A minibinder against an antibiotic biosynthesis monooxygenase

The starting design was a helical minibinder of 88 residues, modelled against an antibiotic biosynthesis monooxygenase from Saprospiraceae.

Target sequence: MIKRIVLMEMEPGREALFLDIFEGVKNQIRSRAGCIGLELLQSENEGKTILWTISMWQSEADLESYRTSDLFQKTWSAVKPLFSGKARAWTLNPIETLA

Starting design: GLAALLERFGSPFALGVAAAEAYKEEGLDAAVALFEEVDLDDDDMDQVLDSQEDYRDQAVSPEAKEIAESRLRILRELQREYRARRRR

Predicted complex (target, then binder):
Amino acid sequence: MIKRIVLMEMEPGREALFLDIFEGVKNQIRSRAGCIGLELLQSENEGKTILWTISMWQSEADLESYRTSDLFQKTWSAVKPLFSGKARAWTLNPIETLA
Amino acid sequence: GLAALLERFGSPFALGVAAAEAYKEEGLDAAVALFEEVDLDDDDMDQVLDSQEDYRDQAVSPEAKEIAESRLRILRELQREYRARRRR
Repeated sequence: MIKRIVLMEMEPGREALFLDIFEGVKNQIRSRAGCIGLELLQSENEGKTILWTISMWQSEADLESYRTSDLFQKTWSAVKPLFSGKARAWTLNPIETLA
Repeated sequence: GLAALLERFGSPFALGVAAAEAYKEEGLDAAVALFEEVDLDDDDMDQVLDSQEDYRDQAVSPEAKEIAESRLRILRELQREYRARRRR
């Protein structure tokens, strides 16, 4: 089981459009083979909104299949213009999890 | 253009993957033909490259990054050749 974190700094005023796009695809992403969790989070940094996704996958292969899928690539093309810079992503192996 | 690209391939990324595979299997002419079939302009071509660069920079594994780097070398050559053919 692995976690994927994506950090997206939003162009001011574009947050609502990102949320609308995510609303249209979130259930499809969550239903992907091997997807076991999906969260959308928000933080603020120096007056700018940062949106984060945290997803959990059974394997790297499941995450790779999603990232190369039409679903992901069409969604990414739609949301990428809403960012104020390049998005960043990390793939993490949980070492210890406490309930 | 972009509309034809989306209809035929689904995304700039998918076109980039298809073109890189055509190059490996059938060579330069076959790969460039995919760009000609959807009549890409420079902005559309930039999206094809940008999508693969994002995939590389956000790669899940070192293996995926290596694949993306290999595709980018091919896609940059195809970009140069396609632009040259359009100017003729």

The binder rested mainly on its fourth helix. From there, D54 hydrogen-bonded to target W76 and formed salt bridges with target K80 and K86, while Y55 lay against target E64 and T68 and hydrogen-bonded to the glutamate. Binder Q58 made backbone hydrogen bonds with target R4 and R67 and leaned on target W76 and A89. Beyond this helix, binder F13 met target T68 and Q73, and binder V60 met target E60 and L63.

All structures and binding effects described here were predicted, not measured, and may be mistaken.

Round 1. Predicted binding by the S11T variant surpassed that of the starting design. In a binder loop, serine had only grazed target Q73, whereas threonine settled against target D70, Q73 and K74. Threonine keeps the hydroxyl and adds a methyl group, which probably filled a little space beside the target helix. This variant became the running best.

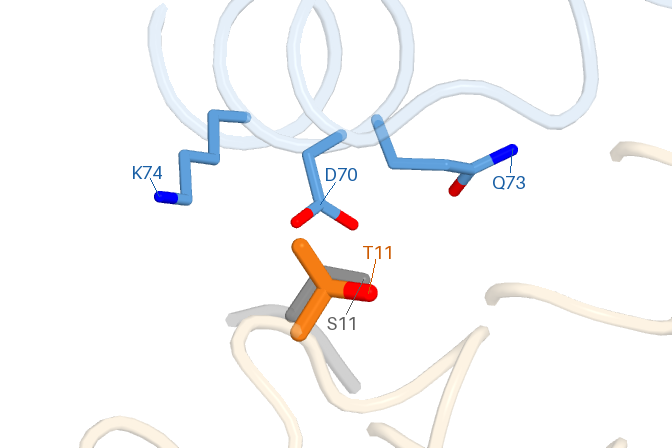
S11T beside target D70, Q73 and K74, with the old side chain gray, the new one orange and the target's residues blue. Only one of the repeated predictions is pictured each time, with dashes for its possible hydrogen bonds; the text follows the consensus of the predictions, so the two can differ.

Round 2. The combination F13Y/Q58E/S61K/A64H in the binder greatly weakened predicted binding and was dropped. Binder Y13 and E58 kept their predecessors' contacts. Binder K61, in a loop, gained a salt bridge with target E60, and H64, in helix 5, gained a hydrogen bond to target E64. These contacts did not explain the loss. Partly burying a new hydroxyl or carboxylate may have been costly, but no mutation was isolated.

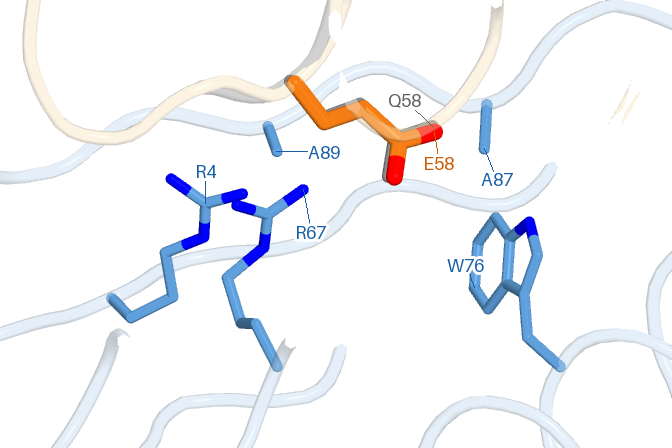
Q58E with target R4, R67, W76, A87 and A89.

Round 3. G10N/F13I/A59N/A64V, when compared with the running best, produced much looser predicted binding. The variant could not be placed reliably on the target. Binder G10, A59 and A64 had made only glancing contacts, so losing the F13 ring from target T68 and Q73 was a plausible cause, though larger residues at the other three sites might also have crowded the interface.

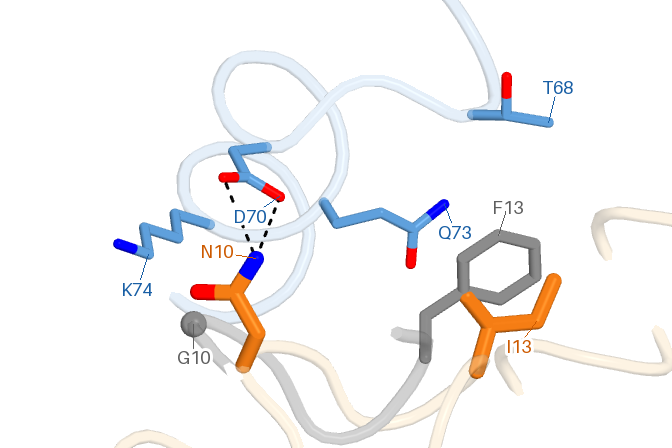
F13I and G10N with target T68, D70, Q73 and K74.

Round 4. Computed binding by the R56H/E63R/K65R/Q79R variant resembled that of the running best. These positions in binder helices 4 and 5 had no lasting contact with the target before or after. Binder V60 picked up a contact with target R67, without evident benefit, and the mutations were not kept.

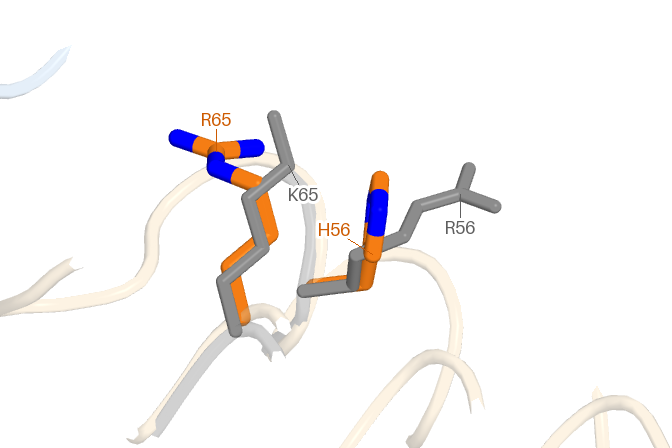
R56H and K65R, with no target residue near enough to draw.

Round 5. The helix 4 mutation D50Y weakened predicted binding and was discarded. The binder's aspartate had brushed target K80, while the tyrosine found no steady partner. A carboxylate can attract a nearby lysine without close packing, and losing that attraction may have accounted for the decline.

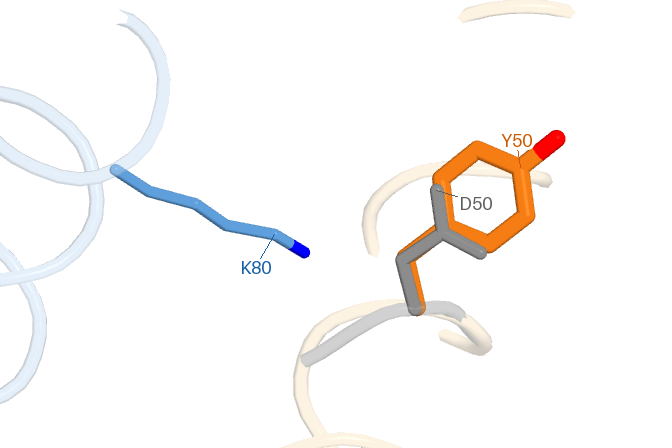
D50Y with target K80.

Round 6. L28R, when compared with the running best, gave roughly equivalent predicted binding. Neither leucine nor arginine engaged the target from this site in binder helix 3, which probably explained why so large a chemical change mattered so little. Leucine was retained.

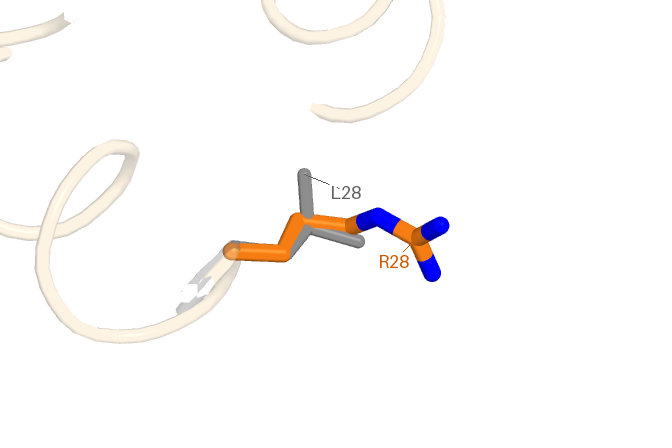
L28R, with no target residue close enough to show.

Round 7. Predicted binding by the F13L variant trailed far behind that of the running best. From binder helix 2, leucine still reached target T68 and Q73, but neighbouring binder T11 lost its contact with target K74. The broad, flat phenyl ring apparently fitted this surface better than a smaller, branched side chain, and may also have helped position the adjoining loop. F13 stayed.

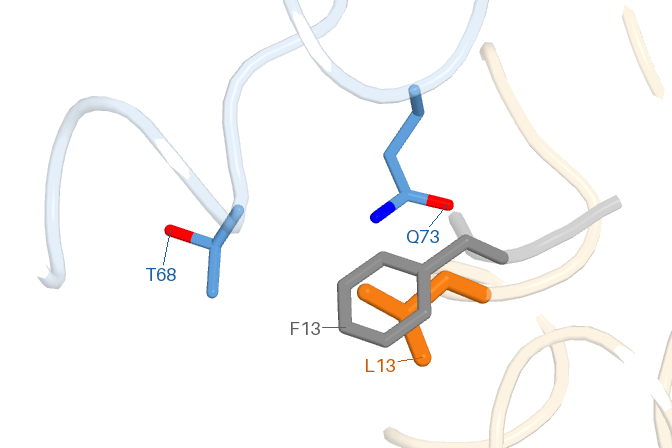
F13L with target T68 and Q73.

Round 8. The acid-to-amide mutation D54N, in binder helix 4, weakened modelled binding and was not adopted. Aspartate had hydrogen-bonded to target W76 and formed a salt bridge with target K80, whereas asparagine merely rested against the tryptophan. Since the two side chains are nearly the same size, the result pointed to the carboxylate's charge and its ability to accept hydrogen bonds.

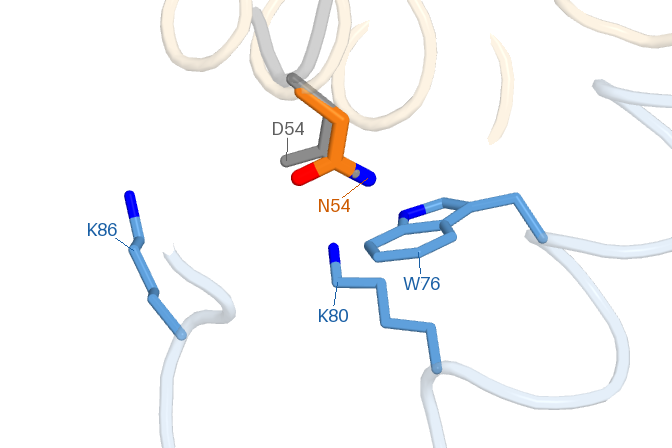
D54N with target W76, K80 and K86.

Round 9. A14G produced about the same predicted binding as the running best. Although next to F13 in binder helix 2, neither residue made a persistent target contact. Glycine tends to loosen helices, but no clear penalty appeared here, and the running best was unchanged.

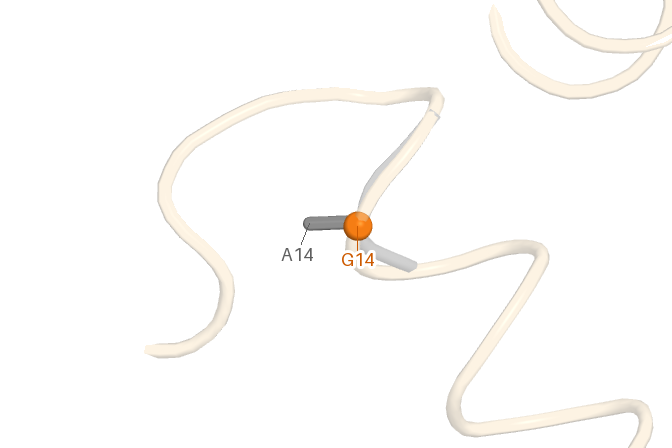
A14G, with no target residue within drawing range.

Round 10. Predicted binding by the K65R/A68G/E77R/R87G variant exceeded that of the running best. The first three sites lay in binder helix 5 and the last in the terminal loop. None held a target contact in either form, so the contacts offered no explanation. An indirect effect on the binder's shape or charge distribution was possible, but no single mutation could be credited. All four were carried forward with S11T as the new running best.

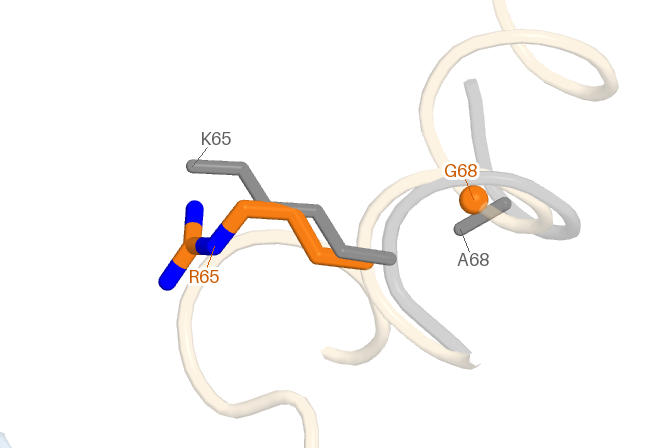
K65R and A68G, with no target residue near enough to draw.

Round 11. The fourfold mutation T11R/F13A/D50N/D54N sharply weakened predicted binding and was rejected. No dependable bound arrangement emerged. The binder had given up the threonine against target Q73 and K74, the ring against target T68 and Q73, and two carboxylates near target K80. The loss agreed with rounds 7 and 8, although each mutation's share remained unknown.

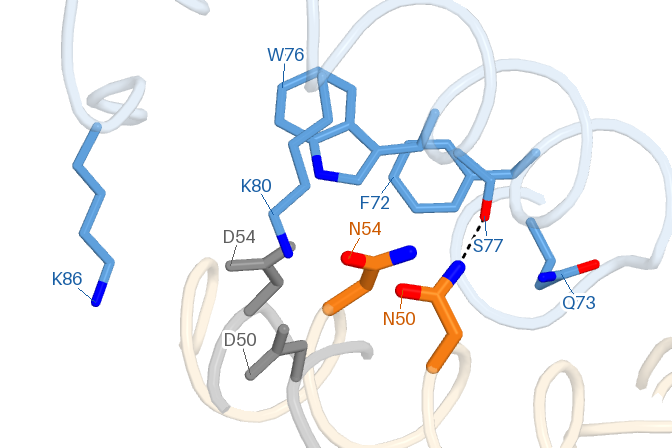
D54N and D50N with target F72, Q73, W76, S77, K80 and K86.

Round 12. G10A/T11H/Y55W/A59I, set against the running best, produced far looser computed binding and was not kept. Its position on the target was uncertain, so new contacts could not be assigned. Every mutation enlarged a binder residue at or near the interface, and tryptophan lacked the hydroxyl that Y55 could offer target E64. Crowding and a lost hydrogen bond were both plausible causes.

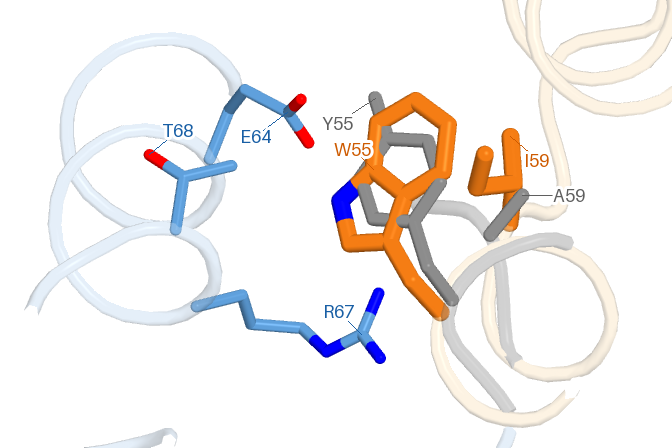
Y55W and A59I, laid onto the earlier design's pose, with target E64, R67 and T68.

Round 13. Expected binding by the G10R/Y55Q/D57N/V60A variant fell far short of that of the running best, which stood. The complex could not be modelled with confidence. The mutations removed the binder's Y55 ring, neutralised D57, which had paired with target K86, and shortened V60, which had nestled against target E60, L63 and R67. They also put a positive charge at a site near target K74. Any of these could have contributed.

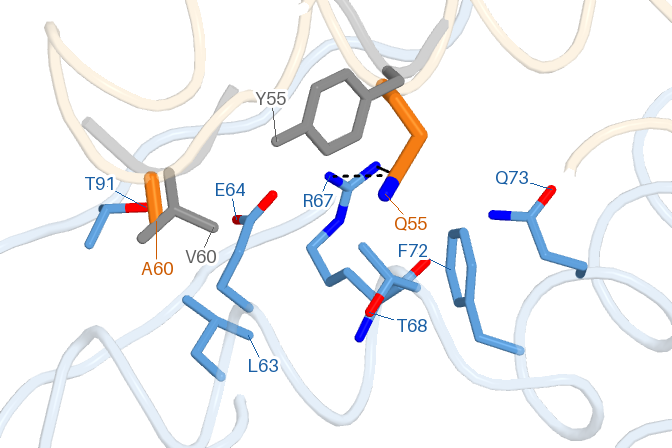
V60A and Y55Q with target L63, E64, R67, T68, F72, Q73 and T91.

Round 14. The set F13R/Q58E/V60I/A64R in the binder severely weakened predicted binding and was set aside. There was no trustworthy pose from which to read new contacts. Charged residues had replaced the F13 ring, the neutral Q58 beside target R4, R67 and A89, and the small A64. Q58E had also featured in round 2, but both times alongside mutations of binder F13 and A64, so its own effect was unresolved.

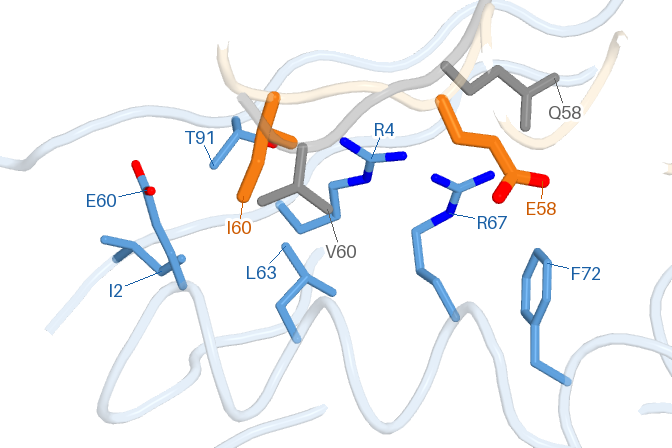
Q58E and V60I, laid onto the earlier design's pose, with target I2, R4, E60, L63, R67, F72 and T91.

Round 15. A20V, when compared with the running best, gave much the same predicted binding. This site in binder helix 2 did not engage the target as either alanine or valine, so the extra bulk presumably had nothing to add to the interface. Alanine remained.

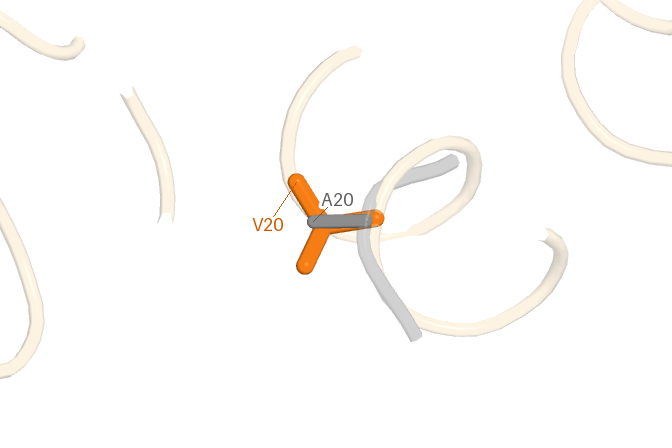
A20V, with no target residue close enough to show.

Round 16. Predicted binding by the Y55R variant trailed that of the running best by a wide margin. Tyrosine, in binder helix 4, had covered target E64 and T68 and hydrogen-bonded to the glutamate. Arginine formed a salt bridge with that glutamate but lost the packing. Binder D50 also gained salt bridges with target K80 and K86, yet the new ion pairs apparently could not replace the fit of the ring. Y55 was kept.

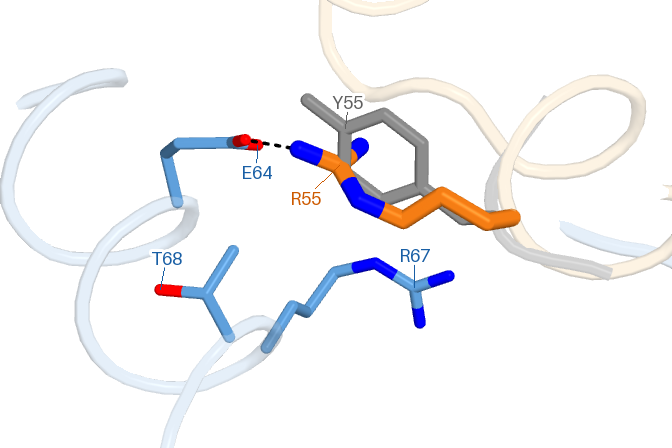
Y55R with target E64, R67 and T68.

The best design overall was that of round 10, S11T/K65R/A68G/E77R/R87G. It was predicted to bind better than the starting design, with a confidently modelled interface.

Final design: GLAALLERFGTPFALGVAAAEAYKEEGLDAAVALFEEVDLDDDDMDQVLDSQEDYRDQAVSPEAREIGESRLRILRRLQREYRARRGR

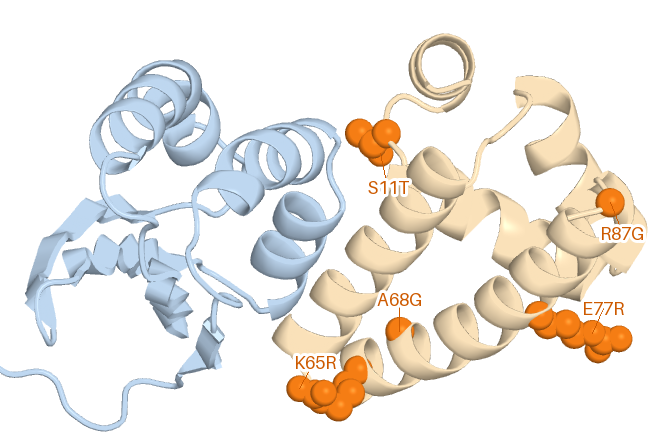
The final complex, with the target pale blue, the binder pale orange and the side chains that differ from the start as orange spheres.

For this target, the predictions favored two aromatic residues on the binder: phenylalanine at 13 against target T68 and Q73, and tyrosine at 55 against target E64 and T68. They preferred threonine to serine at binder position 11, beside target Q73 and K74. They also favored aspartate at binder position 54, facing target W76, K80 and K86, and at 50 nearby. The interface was completed by the binder's acidic D57 at target K86, neutral polar Q58 at target R4, R67 and A89, and compact hydrophobic V60 at target E60, L63 and R67, though none of these three was mutated alone.

The predictions disfavored exchanging the rings for leucine at 13 or arginine at 55, removing acids near the target's lysines, and trading close packing for extra salt bridges. Every variant that changed several interface positions at once fared much worse, while mutations away from the interface were neutral apart from one favorable combination.